Scientist: The target is an endospore appendages core domain-containing protein from an unclassified Bacillus, possibly just one domain of it. Its sequence is: MREEKHKKSDCDCEKKPIKKPLSPPKPKPTSPTTSPVRDCCPPCDEIEIICTKLCGNLFLDQDVHYLEIWKKELNVKTIVTVSVFNSATSTTFLRVTVYRFGQSSIVFKVPRGNTLSATVEGVTTISVAREEDGVTEGTFCLEICFPFSDKTFFFN

The starting design is a 67-residue minibinder: QNYVYFPGKAGKIFRRFMRALLRMRRDPQNAERYRRRAERLFRKLMKIGSPEQRKEAEAIWRLLRNQ

Modelled complex:
């Protein structure tokens, strides 16, 4: 008797597959799995990690005790690398506080004349404050990374 | 998953806006062309988008429009 074949399925959800889902169809049912390689793959989500930089100056004195240098406004989770330079002309440490969703904050202190950095997931807000009264100046740079897709997802 | 889906006409425009921004970053030689396209789509979203759609588009535009 002849058997049927061609029930292939091949959705290769892959990147430049351009090759429009290829030809060799078929899930090899050697094992009843939904092997992605064999299923005809409709829309594959194409997700790219986008990173962007923001930099600025810091000047804190008796009137400005701290600055909120970044606040997340996107709905997606972000990973931020924050780098803070404290000038040698400052009088005290710069205290960097990185707030996270659902977790305790990450805090570090930058000595005068130095740069310290941290890479943190789930960041919601970043602030910089002078540790003691006085004047501090310096710079900051942030690298903000998140997943980005031109095909949006789910739920109305 | 953290992605947001917006249905309807404004949703289609939102997806085109995101695609233009992605192409702007992927294709430096044509980045300004894609930037202008993204800006036109952004302005349309500000006209017809829901409050949530406008807020999200503004956040994305602010982060990505410069580079």
């Amino acid at each position: 008797m002849r058997e049927e074949k061609h029930k292939k399925s091949d959705c290769d959800c892959e990147k430049k597959p351009i090759k429009k889902p290829l030809s060799p169809p078929k899930p090899k049912p050697t094992s009843p799995t939904t092997s992605p390689v064999r299923d005809c793959c409709p829309p594959c989500d194409e997700i790219e990690i986008i990173c962007t930089k923001l930099c600025g100056n810091l000047f804190l004195d008796q009137d400005v005790h701290y600055l909120e240098i970044w606040k997340k406004e996107l709905n997606v989770k972000t990973i931020v690398t924050v780098s803070v330079f404290n000038s040698a002309t400052s009088t005290t440490f710069l205290r960097v506080t990185v707030y996270r969703f659902g977790q305790s904050s990450i805090v570090f202190k930058v000595p005068r004349g130095n740069t310290l950095s941290a890479t943190v997931e789930g960041v919601t807000t970043i602030s910089v404050a002078r540790e003691e009264d006085g004047v501090t100046e310096g710079t900051f740079c942030l690298e903000i990374c998140f997943p980005f897709s031109d095909k949006t997802f789910f739920f109305n | 998953q953290n992605y947001v889906y917006f249905p309807g006409k404004a949703g289609k425009i939102f997806r085109r806006f995101m695609r233009a921004l992605l192409r702007m970053r992927r294709d430096p030689q044509n980045a300004e062309r894609y930037r202008r396209r993204a800006e036109r789509l952004f302005r349309k979203l500000m006209k017809i988008g829901s409050p949530e759609q406008r807020k999200e588009a503004e956040a994305i535009w602010r982060l990505l429009r410069n580079q």

Where does it sit?

Colleague: Mostly against the target's strands around Ile50 and Phe148, and the loops around Asn75 and Asp150. The binder uses its N-terminal loop and its first and third helices. Every structure and every change in binding here is computed, not measured.

Scientist: Taking that design as the baseline, what does mutating binder glutamate 56 to glutamine do?

Colleague: The variant is predicted to bind about as tightly, so the baseline stays. Glu56, in the third helix, rests against the target's Asn75 and hydrogen-bonds to it, backbone included. The charge may be dispensable, but the variant's placement is too uncertain to say what glutamine touches.

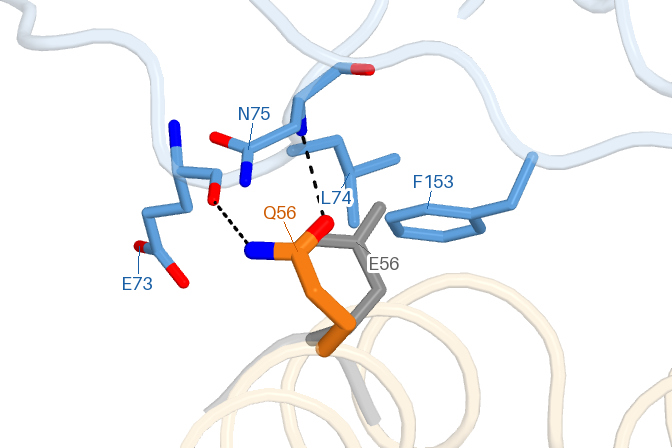
Glutamate 56 to glutamine near target Glu73, Leu74 and Asn75, with the old side chain gray, the new one orange and target residues blue. In every panel, a dashed line is a polar contact in that particular model; the description keeps to bonds found in a majority of the models.

Scientist: And binder leucine 63 to lysine?

Colleague: It is expected to be a weaker binder, and is dropped. Leu63, also in the third helix, lies against the target's Thr52. No reliable arrangement emerges for lysine, though a charge plausibly fits poorly among the largely nonpolar residues there.

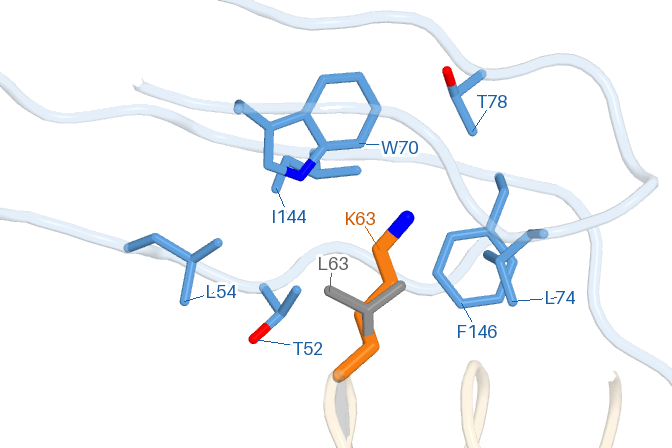
Leucine 63 to lysine, overlaid on the earlier pose, with target Thr52, Leu54, Trp70 and Phe146.

Scientist: What about valine 4 to leucine, in the binder's N-terminal loop?

Colleague: This variant is predicted to bind far more tightly and becomes the baseline. Valine touched the target's Asn75. The binder now shifts, and leucine meets the target's Val76 and Phe146 while its backbone hydrogen-bonds to Pro147. Binder Tyr3 also trades the target's Phe153 for Ser149. The longer side chain seems to reach a hydrophobic patch and settle the loop along the strand.

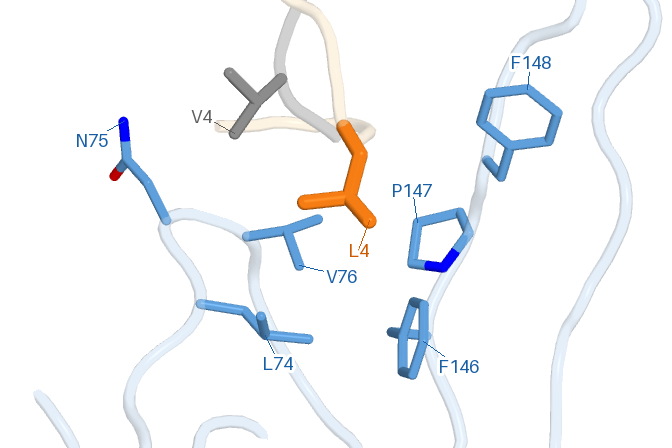
Valine 4 to leucine, with the old binder overlaid on the new pose, beside target Asn75, Val76, Phe146 and Pro147.

Scientist: How does binder leucine 64 to methionine fare?

Colleague: A stronger binder is expected, so the mutation is kept. Both side chains extend from the third helix to the target's Ile50 and Thr52, but flexible methionine may fit them more comfortably. Among other adjustments, binder Met18 reaches the target's Ile50, and binder Leu4 gains a backbone hydrogen bond to the target's Ser149.

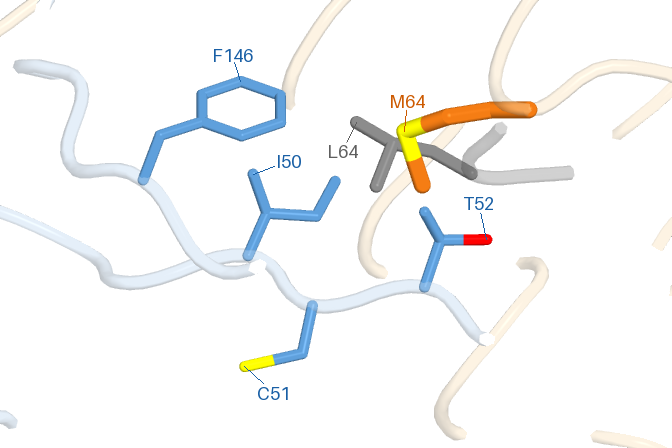
Leucine 64 to methionine beside target Ile50, Thr52 and Phe146.

Scientist: What happens with arginine 25 to threonine, in the binder's first helix?

Colleague: It is predicted to bind more tightly and takes over as baseline. Arginine hydrogen-bonded to the target's Thr52, whereas threonine only grazes Cys51. Binder Gln67 now settles against that Thr52. Removing a long side chain may make room, though the contacts give no firm explanation.

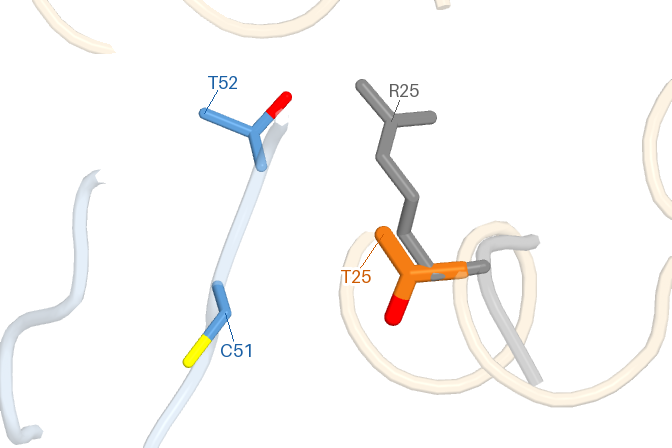
Arginine 25 to threonine near target Cys51 and Thr52.

Scientist: And binder methionine 64 to threonine?

Colleague: That is expected to be a much weaker binder, so methionine stays. It covered the target's Ile50 and Thr52, while threonine loses Ile50 and scarcely reaches Thr52. The position appears to need a longer nonpolar side chain.

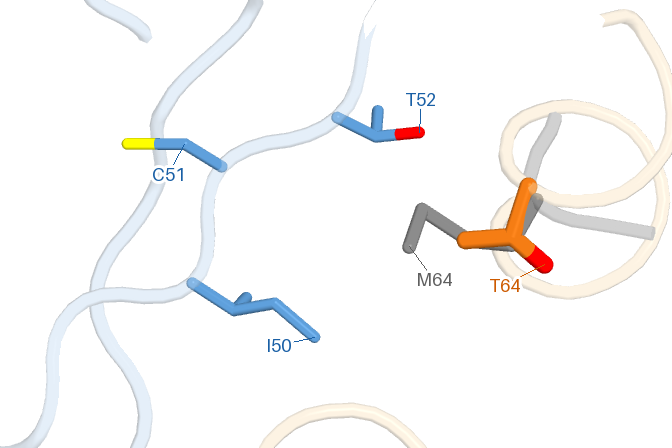
Methionine 64 to threonine beside target Ile50, Cys51 and Thr52.

Scientist: What about leucine 22 to methionine, in the binder's first helix?

Colleague: Predicted binding is essentially unchanged, and the baseline keeps leucine. Either residue lies against the target's Glu48, Ile50 and Phe148, so these similarly sized hydrophobic side chains seem to do the same job.

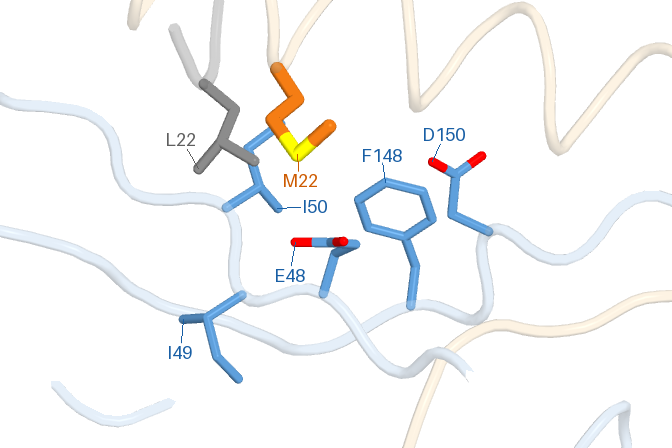
Leucine 22 to methionine among target Glu48, Ile50 and Phe148.

Scientist: And in the same binder helix, arginine 15 to methionine?

Colleague: The variant is predicted to bind more weakly and is set aside. Arginine runs along the target's Ser149, Asp150, Lys151 and Thr152, hydrogen-bonding to Thr152. Methionine lacks that bond and contacts the target's Phe148, Asp150 and Phe153. The binder shifts, and its Tyr3 leaves the target's Ile47, Pro147 and Ser149. Arginine's polar tip may help hold the whole arrangement.

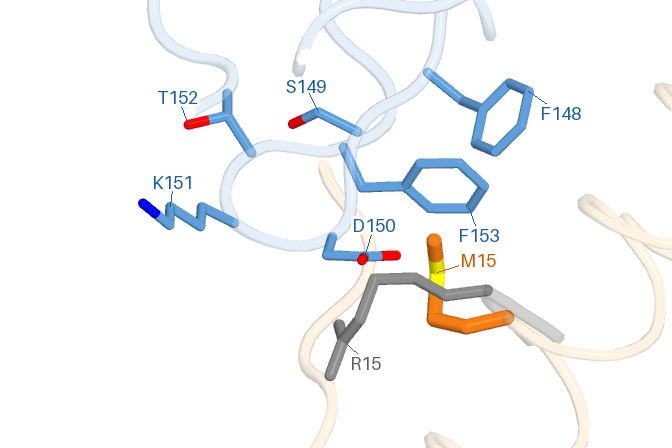
Arginine 15 to methionine near target Phe148, Asp150, Thr152 and Phe153.

Scientist: What if binder leucine 22 to isoleucine is combined with glutamate 56 to leucine?

Colleague: A far weaker binder is expected, and neither is kept. Isoleucine, branched nearer the backbone, retains the target's Glu48 and Ile50 but loses Phe148. Leucine at 56 gives up the hydrogen bond to the backbone of the target's Asn75 and lies against Leu74 and Phe153. The binder moves, displacing its Tyr3. Either mutation could be responsible.

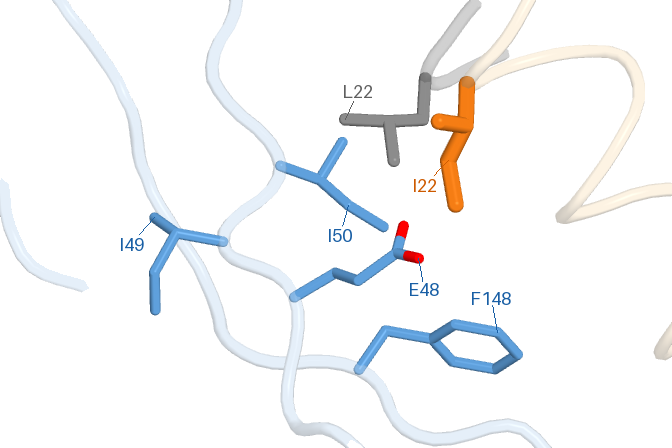
Leucine 22 to isoleucine among target Glu48, Ile50 and Phe148.

Scientist: How about binder arginine 15 to tyrosine?

Colleague: It is predicted to bind more weakly, so arginine remains. The ring contacts the target's Phe148, Ser149 and Asp150 but loses Lys151 and the hydrogen bond to Thr152. Binder Arg19 gains a salt bridge to the target's Glu48, yet the pose shifts and binder Tyr3 is dislodged. As with methionine, nonpolar contact seems a poor substitute for arginine's polar reach.

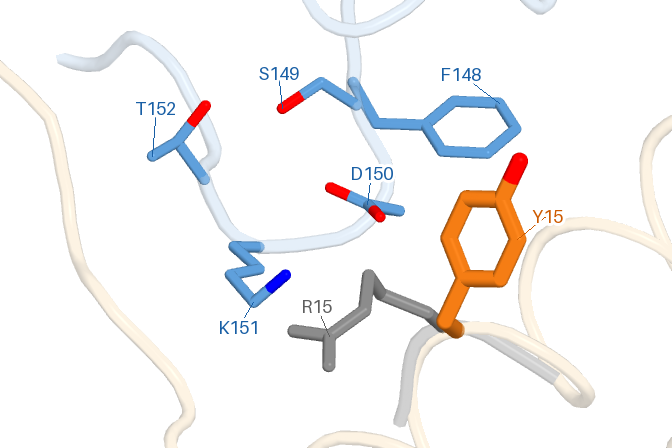
Arginine 15 to tyrosine along the target's stretch from Phe148 to Thr152.

Scientist: And binder leucine 63 to phenylalanine?

Colleague: This variant is expected to be a much weaker binder and is discarded. Leucine sits against the target's Thr52 and Ile144 in this baseline. The variant cannot be positioned with confidence, so crowding by the rigid ring is only a guess. With the lysine result, it suggests that both shape and hydrophobicity matter here.

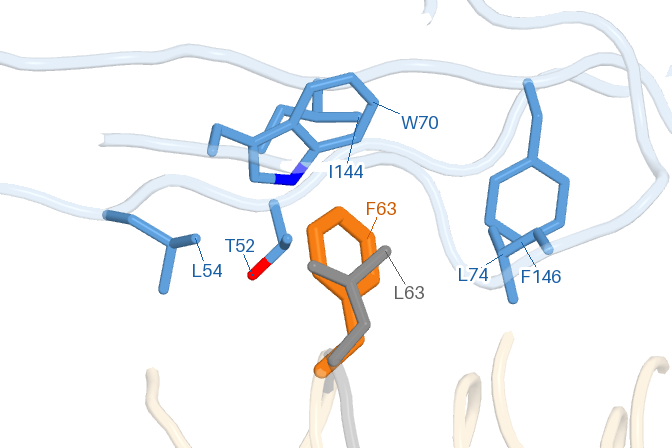
Leucine 63 to phenylalanine near target Thr52, Trp70, Ile144 and Phe146.

Scientist: What about binder alanine 10 to valine together with glutamine 67 to asparagine?

Colleague: The pair is predicted to bind more tightly, and both enter the baseline. Position 10, in the first helix, has no lasting target contact either way. At the binder's C-terminus, glutamine hydrogen-bonded to the target's Thr52, while the shorter asparagine just brushes Thr52 and Lys53. Binder Leu63 and Met64 both gain the target's Phe146, as binder Met18 loses it. That repacking may help, but neither mutation can be credited alone.

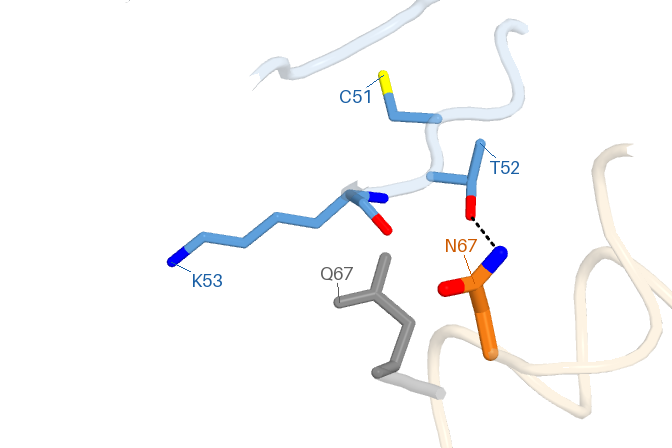
Glutamine 67 to asparagine near target Cys51, Thr52 and Lys53.

Scientist: And binder leucine 4 to phenylalanine with leucine 63 to isoleucine?

Colleague: The variant is predicted to bind far more weakly, and both leucines stay. Leu4 contacted the target's Val76, Phe146 and Phe148, with backbone hydrogen bonds to Pro147 and Ser149. In the shifted pose, phenylalanine loses all that and only skims the target's Phe155. Isoleucine at 63 keeps the target's Phe146 but exchanges Thr52 and Ile144 for Leu74. Both spots may be selective about shape, though the effects cannot be separated.

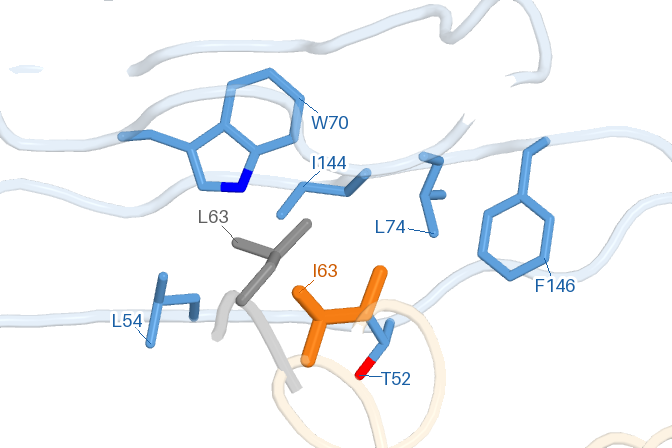
Leucine 63 to isoleucine near target Thr52, Leu74, Ile144 and Phe146.

Scientist: What comes of binder asparagine 2 to leucine plus arginine 19 to lysine?

Colleague: It is expected to be a far weaker binder, so the baseline stands. In the first helix, lysine preserves the salt bridge to the target's Asp150 and adds contact with Phe148. Position 2 swaps faint contact with the target's Val76 and Pro147 for equally faint contact with Phe154 and Asn156. Binder Gln1 loses its backbone hydrogen bond to the target's Lys77. The N-terminal loop may be unsettled, but neither mutation is isolated.

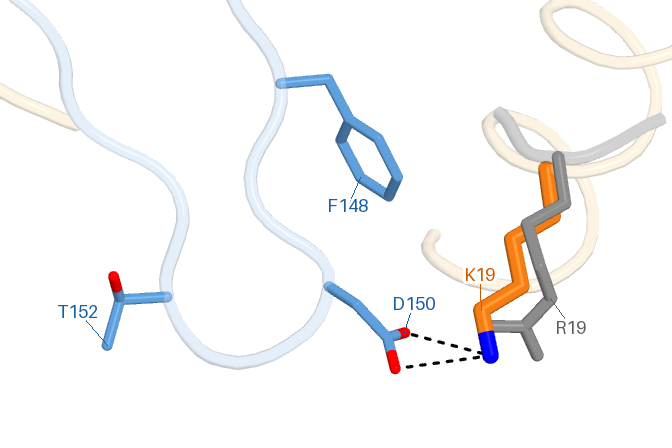
Arginine 19 to lysine beside target Phe148, Asp150 and Thr152.

Scientist: And leucine 21 to isoleucine, in the binder's first helix?

Colleague: That is predicted to bind more weakly and is not adopted. Isoleucine makes fuller contact with the target's Ile50, which leucine hardly reached, but binder Met18 gives up that Ile50 for the target's Phe146. The contacts leave the result unclear, though isoleucine generally suits helices less well than leucine.

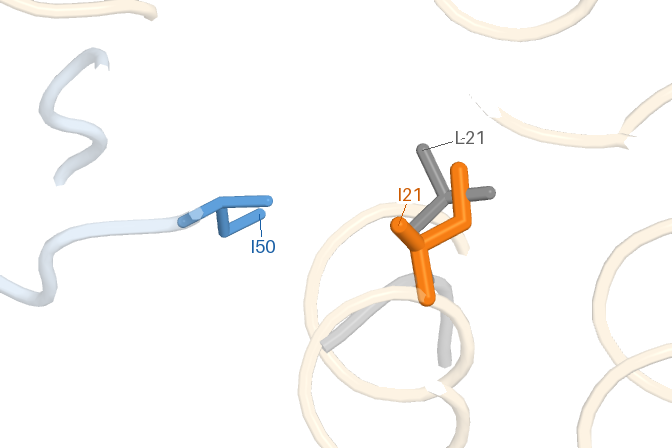
Leucine 21 to isoleucine beside target Ile50.

Scientist: What about tyrosine 3 to glutamine, in the binder's N-terminal loop?

Colleague: A weaker binder is expected, so tyrosine stays. It lay against the target's Ile47, Pro147, Phe148 and Ser149, while glutamine meets Phe154 in a shifted pose. Binder Leu4 leaves the target's Val76 and Phe146, and binder Gln1 loses its bond to the target's Lys77. The broad ring probably helps hold the loop in register.

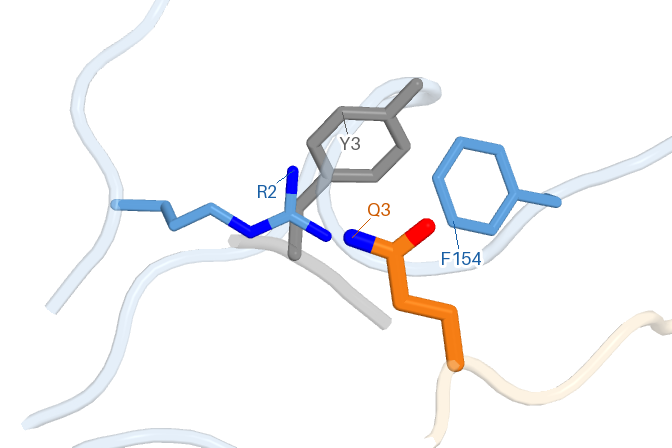
Tyrosine 3 to glutamine, with the old binder overlaid on the new pose, near target Arg2 and Phe154.

Scientist: Which design comes out best overall?

Colleague: The one carrying valine 4 to leucine, alanine 10 to valine, arginine 25 to threonine, leucine 64 to methionine and glutamine 67 to asparagine. It is predicted to bind far more tightly than the start, with a confidently modelled interface. Its sequence is: QNYLYFPGKVGKIFRRFMRALLRMTRDPQNAERYRRRAERLFRKLMKIGSPEQRKEAEAIWRLMRNN

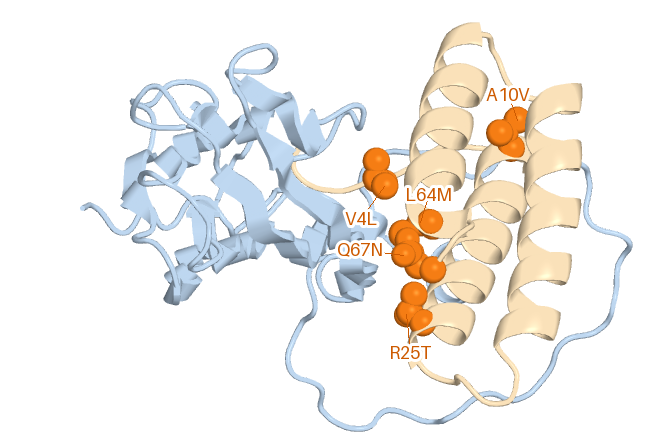
The final complex, with the target pale blue, the binder pale orange and side chains that differ from the start as orange spheres.

Scientist: So what does this target want from a binder?

Colleague: The predictions favor an N-terminal loop lying along the target's strand, with backbone hydrogen bonds to Pro147 and Ser149. Binder Tyr3 supplies a broad ring there, and binder Leu4 fits against the target's Val76, Phe146 and Phe148.

They also favor nonpolar side chains over the target's Ile50, Thr52, Ile144, Phe146 and Phe148: from the binder, Met18, leucine or methionine at 22, leucine at 63 and methionine at 64. At the polar edge, arginine is preferred at binder position 15, reaching the target's Thr152. Binder Arg19 and Arg62 pair with the target's Asp150 and Glu73, though neither is tested alone. Binder position 56 accepts glutamate or glutamine, and threonine is preferred to arginine at 25.

In the binder, the predictions argue against lysine or phenylalanine at 63, threonine at 64, methionine or tyrosine at 15, isoleucine at 21 and glutamine at 3. Above all, avoid changes that pull the N-terminal loop off the target's strand, a recurring feature of variants predicted to bind more weakly.